The target is a tetratricopeptide repeat protein from Streptomyces goshikiensis.

Target sequence: WAAQAFTELLTDHQRVLGNNHPDTLNSRGNLATWRGKAGDPAGAAQAFTELLTDAVRVLGAEHPLVEAVHRAAAYWREKAERGS

Starting antibody Fv, numbered sequentially along each chain: VH: QVQLVQSGAEVKKPGASVKVSCKASGYTFTDYDTNWVRQAPGQGLEWMGLIYPGIGDTNYAQKLQGRVTMTTDTSTSTAYMELRSLRSDDTAVYYCARSEDDDGADYWGQGTLVTVSS VL: DIQMTQSPSSLSASVGDRVTITCKASQNVFLLEGWYQQKPGKAPKRLIYSTSILDSGVPSRFSGSGSGTEFTLTISNLQPEDFATYYCQQPFLFILTFGQGTKLEIK

All structures, and all judgments of whether a mutation strengthens, weakens or preserves binding, are computed rather than measured.

## Light-chain Phe30 to Ile

Light-chain Phe30, in CDR-L1, rests against target Phe6, Leu9, Ser27 and Asn30, and its backbone hydrogen-bonds to Trp34. Carrying Ile here, the binder is predicted to bind like the running best, so the starting design stays. Ile keeps only the Phe6 contact. Elsewhere, heavy-chain Thr30 and Asp31 gain hydrogen bonds to target Arg82 and Lys79, while heavy-chain Asp102 leaves target Thr33. The ring appears dispensable, although these gains may mask a cost.

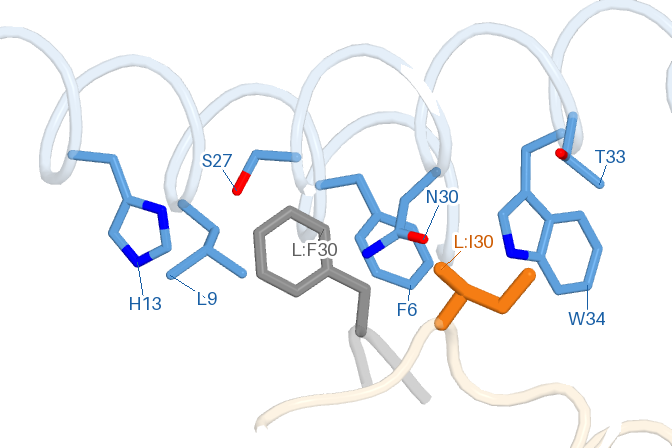
Light-chain Phe30 (gray) to Ile (orange), with target residues including Phe6, Leu9 and Trp34 in blue. Dashes in these pictures mark polar contacts in a single prediction; only those that persist from model to model count as bonds in the text.

## Heavy-chain Asp101 to Tyr

Heavy-chain Asp101, in CDR-H3, forms a salt bridge with target Lys79, hydrogen-bonds to Tyr75, lies against Trp76 and makes backbone hydrogen bonds to Lys37 and Tyr75. With Tyr in its place, predicted binding worsens sharply, and the mutation is dropped. The mutant cannot be placed reliably on the target. Losing the charge that pairs with Lys79 is a likely cause, perhaps compounded by the ring's bulk.

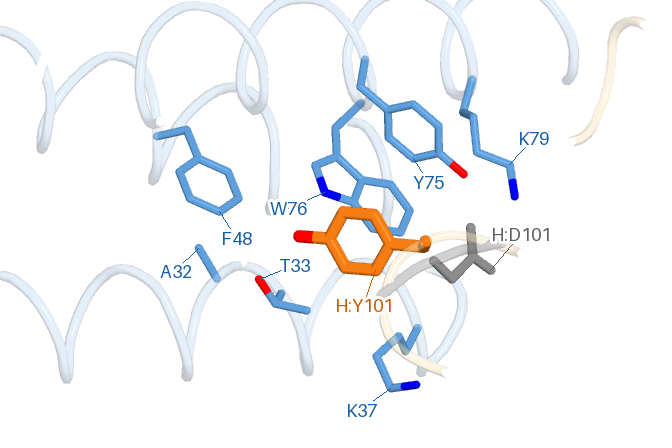
Heavy-chain Asp101 to Tyr, overlaid on the earlier pose near target Lys37, Tyr75, Trp76 and Lys79.

## Light-chain Phe30 to Tyr

This mutant adds a hydroxyl to the light-chain ring lying against target Phe6, Leu9, Ser27 and Asn30. Given Tyr, the binder is expected to bind no differently, and Phe stays. Tyr preserves the contacts and adds a hydrogen bond to target Ser27, which may only repay the cost of taking the hydroxyl out of water.

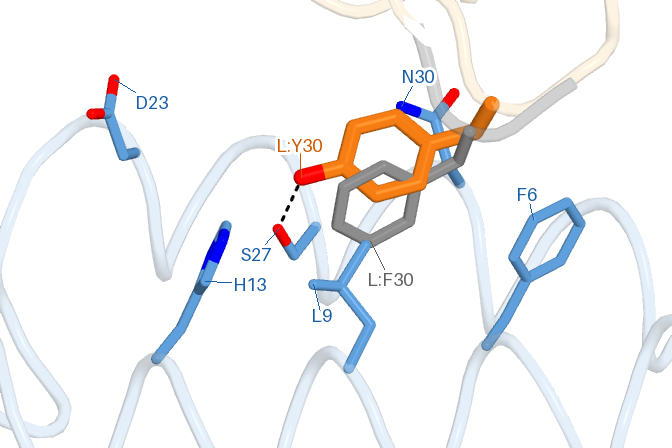
Light-chain Phe30 to Tyr, near target Phe6, Leu9, Ser27 and Asn30.

## Light-chain Leu32 to Gly

Light-chain Leu32, in CDR-L1, sits against target Asn30, Thr33, Trp34 and Lys37. In the prediction, the Gly mutant seems to bind less strongly than the running best, and it is set aside. No dependable bound arrangement emerges. Removing the side chain probably leaves a gap along this helix and may loosen the loop.

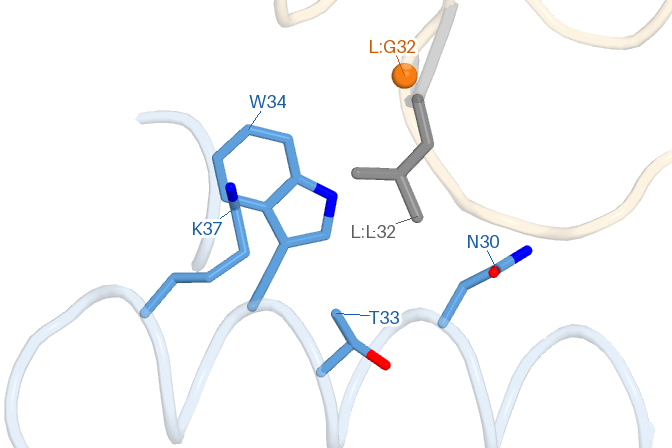
Light-chain Leu32 to Gly, overlaid on the earlier pose near target Asn30, Thr33, Trp34 and Lys37.

## Heavy-chain Asp101 to Leu

Leu replaces the heavy-chain carboxylate that engages target Lys79 and Tyr75. For this mutant, predicted affinity declines, so Asp is retained. The binding geometry is again uncertain. Leu is closer to Asp in size than Tyr is, yet both do worse, which points to a need for the negative charge and its polar bonds.

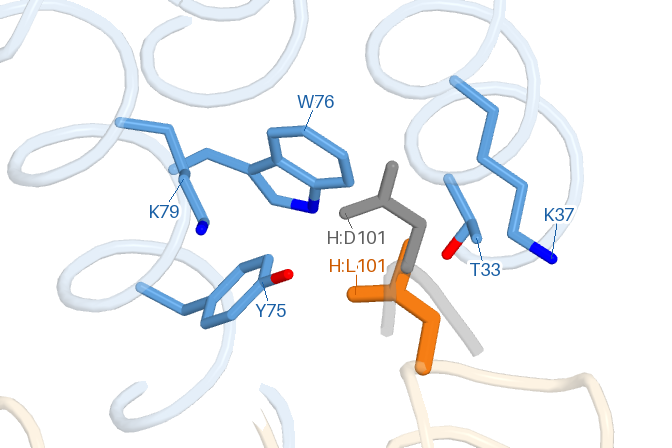
Heavy-chain Asp101 to Leu, near target Tyr75, Trp76 and Lys79.

## Heavy-chain Asp31 to Tyr

Heavy-chain Asp31, in CDR-H1, lies against target Arg82 and forms a salt bridge with it. Carrying Tyr, the Fv is predicted to be a stronger binder, and this mutant becomes the running best. The salt bridge disappears, but contact with Arg82 remains. An aromatic face can lie along an arginine side chain, which may be worth more than an ion pair near the target's end, where water probably competes.

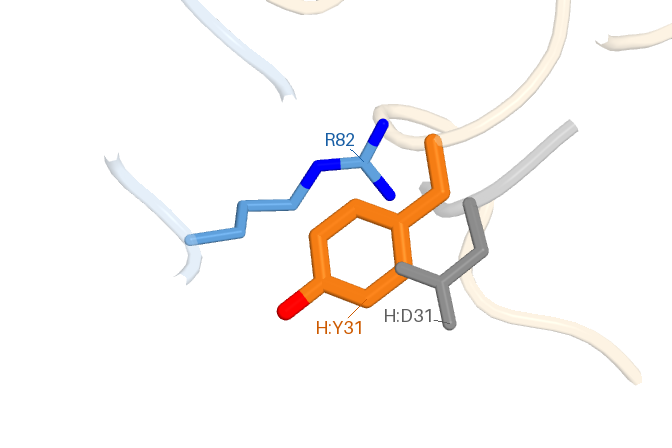
Heavy-chain Asp31 to Tyr, beside target Arg82.

## Heavy-chain Asn59 to Gly

In the running best, heavy-chain Asn59 of CDR-H2 only grazes target Glu67, Ala68 and Arg71. Carrying Gly, the binder is predicted to bind better, and the mutation joins Tyr31 in the running best. Gly just brushes Arg71, while heavy-chain framework Gln62 settles against target Pro64, as it did in the starting design. Removing a poorly engaged side chain may let this edge seat more comfortably.

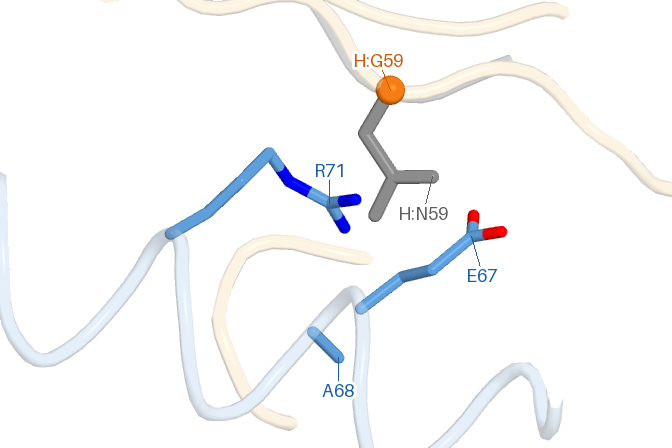
Heavy-chain Asn59 to Gly, near target Glu67, Ala68 and Arg71.

## Light-chain Leu93 to Val

Light-chain Leu93, in CDR-L3, nestles among target Gly29, Phe48, Ala68 and Val69. With Val, computed binding is much weaker, and Leu stays. The binder shifts: Val meets target Arg71 instead, heavy-chain Tyr31 leaves Arg82, and heavy-chain Tyr52 trades target Tyr75 and Glu78 for Arg82. The shorter, beta-branched Val probably cannot reach into the hydrophobic pocket that holds the Fv in position.

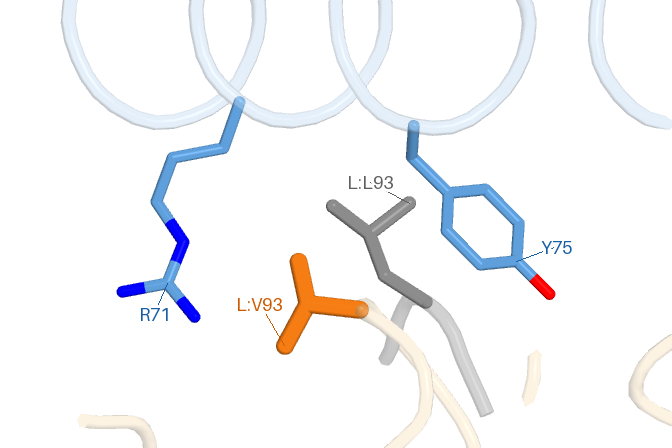
Light-chain Leu93 to Val near target Arg71 and Tyr75, with the previous binder overlaid on the new pose.

## Heavy-chain Gly59 to Glu

Heavy-chain Gly59 makes only glancing contact with target Arg71. Given Glu, the binder is expected to bind far worse, so Gly is kept. The Fv adopts a different pose, in which Glu has no lasting target contact. The order of Gly, then Asn, then Glu suggests that space is limited here, and nearby target Glu67 may also repel the added charge.

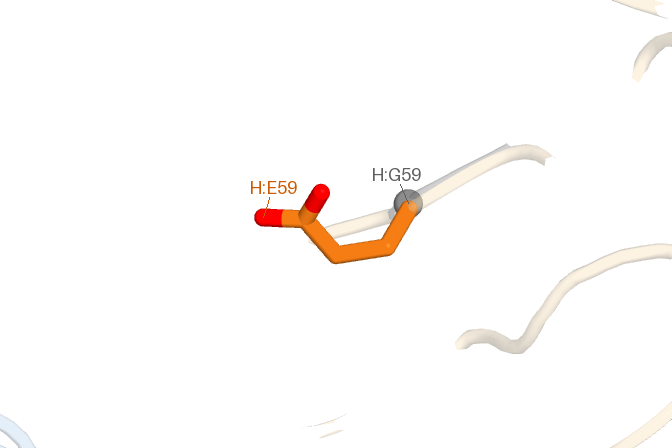
Heavy-chain Gly59 to Glu, with the previous binder overlaid on the new pose and no target residue close enough to draw.

## Light-chain Leu31 to Asn

Light-chain Leu31, in CDR-L1, touches target Phe6. The Asn mutant seems, by prediction, to bind about as strongly as the running best, which is unchanged. Asn also touches Phe6, suggesting that this contact does not need a hydrophobic side chain.

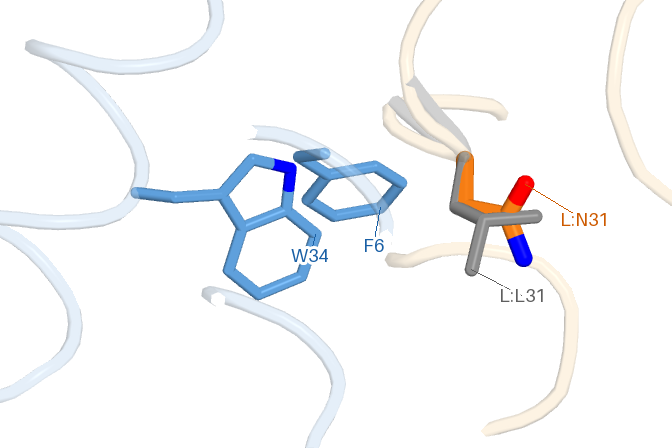
Light-chain Leu31 to Asn, near target Phe6 and Trp34.

## Heavy-chain Tyr31 to Trp

In the current model, heavy-chain Tyr31 lies against target Arg82 and hydrogen-bonds to it through the backbone. For the Trp mutant, predicted affinity holds steady, and Tyr remains. Trp keeps the packing without the hydrogen bond. Either aromatic ring appears to suit Arg82, with no benefit from the larger one.

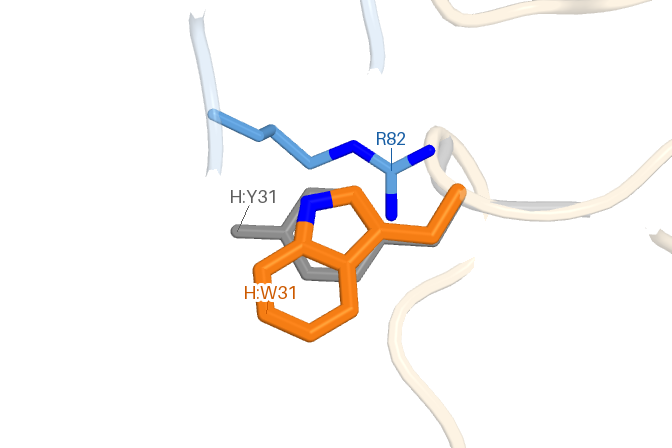
Heavy-chain Tyr31 to Trp, beside target Arg82.

## Light-chain Ile95 to Gln

Light-chain Ile95, in CDR-L3, skims target Ala68 and Arg71. Carrying Gln, the Fv is predicted to be a weaker binder than the running best, and the mutation is discarded. Gln makes the same faint contacts, but heavy-chain Gln62 loses target Pro64. The local contacts do not explain the decline; Ile may support the loop or the pairing of the chains.

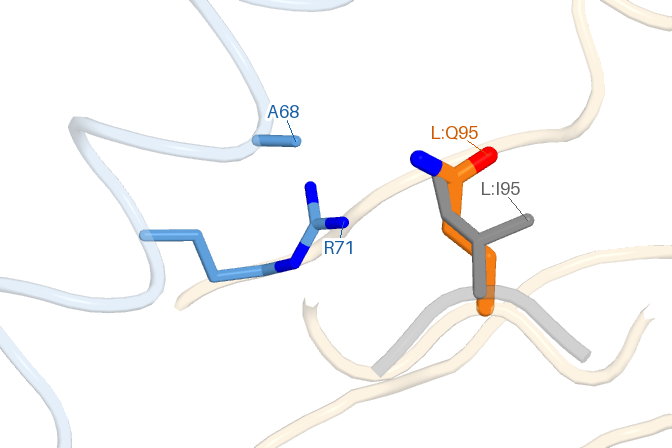
Light-chain Ile95 to Gln, near target Ala68 and Arg71.

## Light-chain Ser50 to Phe

Light-chain Ser50, in CDR-L2, lies just within reach of target Trp34 and Lys37. Carrying Phe, the binder is predicted to bind far worse, so Ser stays. The ring presses against target Thr33, Trp34 and Lys37, but the Fv moves. Heavy-chain Tyr31 loses target Arg82, and heavy-chain Tyr52 loses Tyr75 and Glu78. The added bulk probably levers the binder out of position, costing more than its new contacts supply.

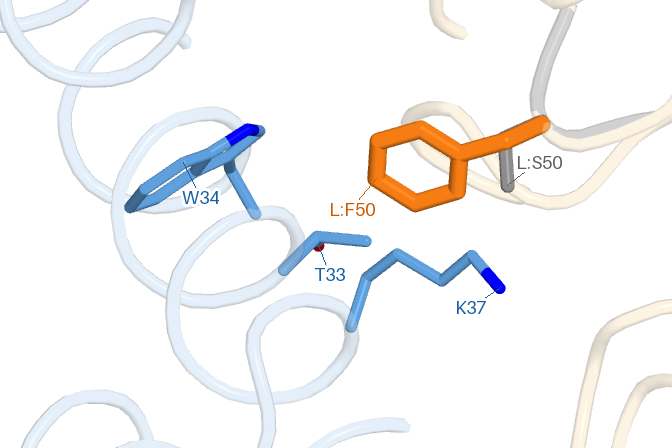
Light-chain Ser50 to Phe near target Thr33, Trp34 and Lys37, with the previous binder overlaid on the new pose.

## Heavy-chain Ile55 to Leu

Heavy-chain Ile55, in CDR-H2, rests on target Ala74 and Glu78. With Leu, computed binding holds, and Ile is retained. Leu covers the same residues, so this patch seems indifferent to how the side chain branches.

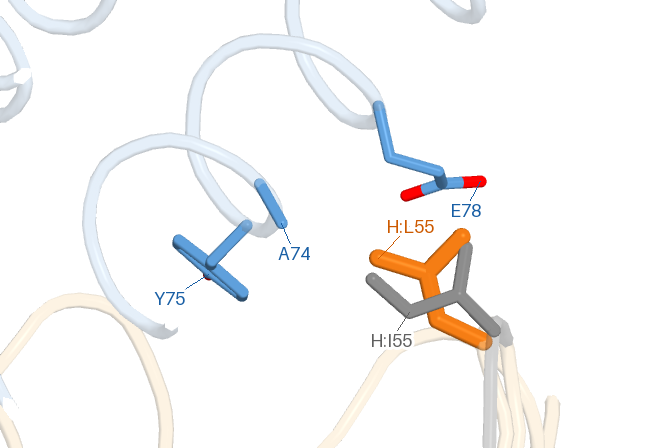
Heavy-chain Ile55 to Leu, near target Ala74, Tyr75 and Glu78.

## Light-chain Phe30 to Asn

Here a small amide replaces the light-chain ring that covers target Phe6, Leu9, Ser27 and Asn30. Given Asn, the binder is expected to bind no differently, and Phe stays. Asn retains target Phe6, Asn30 and the backbone bond to Trp34, while light-chain Gln27, Asn28 and Leu32 each lose some contact. As with Ile and Tyr, side-chain identity seems to matter little, despite Phe's broad footprint.

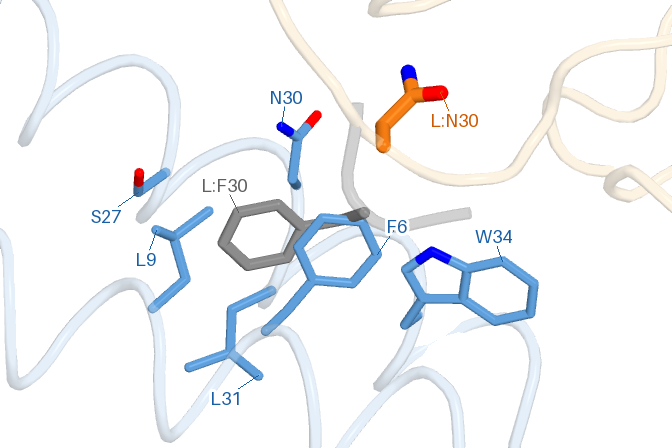
Light-chain Phe30 to Asn, near target Phe6, Asn30 and Trp34.

## Light-chain Asn28 to Asp

Light-chain Asn28, in CDR-L1, lies against target Leu9. The Asp mutant seems to match the running best in predicted strength and is not adopted. Asp keeps the Leu9 contact, probably because it has nearly the same shape and its charge can stay in water.

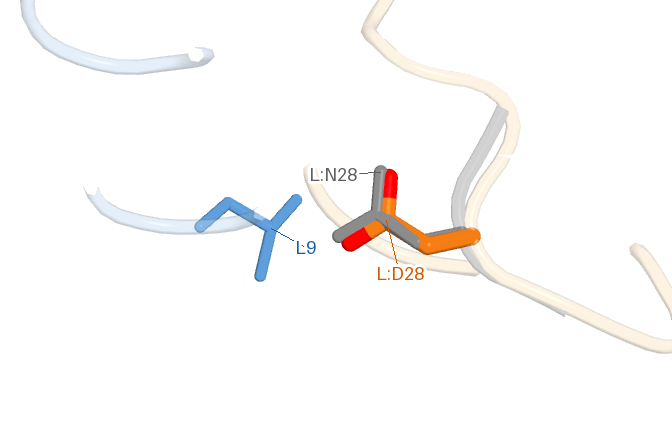
Light-chain Asn28 to Asp, beside target Leu9.

## The best design

The best design carries heavy-chain Asp31 to Tyr and heavy-chain Asn59 to Gly. It is predicted to bind far better than the starting design, and its interface is modelled with confidence.

Final sequence: VH: QVQLVQSGAEVKKPGASVKVSCKASGYTFTYYDTNWVRQAPGQGLEWMGLIYPGIGDTGYAQKLQGRVTMTTDTSTSTAYMELRSLRSDDTAVYYCARSEDDDGADYWGQGTLVTVSS VL: DIQMTQSPSSLSASVGDRVTITCKASQNVFLLEGWYQQKPGKAPKRLIYSTSILDSGVPSRFSGSGSGTEFTLTISNLQPEDFATYYCQQPFLFILTFGQGTKLEIK

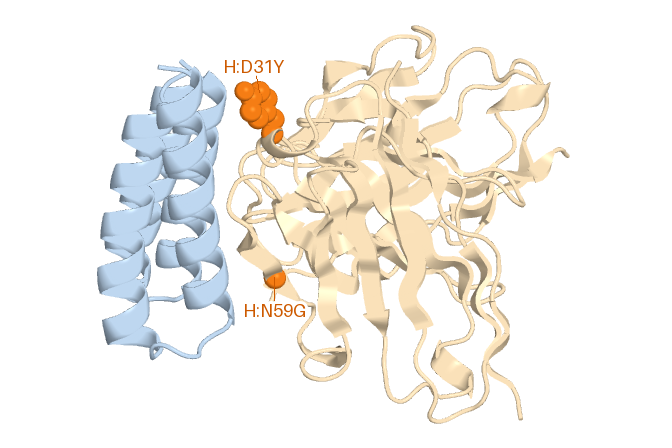
The final complex, with the target in pale blue, the binder in pale orange and the mutated side chains as orange spheres.

## What the target wants

The predictions favor a binder anchored on the target's helices by both chains. Heavy-chain position 101 calls for Asp beside target Lys79 and Tyr75. Light-chain position 93 calls for a hydrophobic side chain with Leu's reach toward target Phe48 and Val69, and light-chain Leu32 is best kept against target Trp34 and Lys37. Heavy-chain Tyr52 and Asp103 and light-chain Phe92 and Phe94 also line the modelled interface, but are untested.

Predicted gains come from an aromatic ring at heavy-chain 31, against target Arg82, and from Gly at heavy-chain 59. Light-chain 28, 30 and 31 and heavy-chain 55 tolerate the substitutions tried without gaining from them.

The predictions argue against removing the charge at heavy-chain 101, shortening light-chain 32 or 93, replacing light-chain Ile95 with Gln, and putting large side chains at heavy-chain 59 or light-chain 50. Extra contacts are favored only if they leave the binder's overall position intact.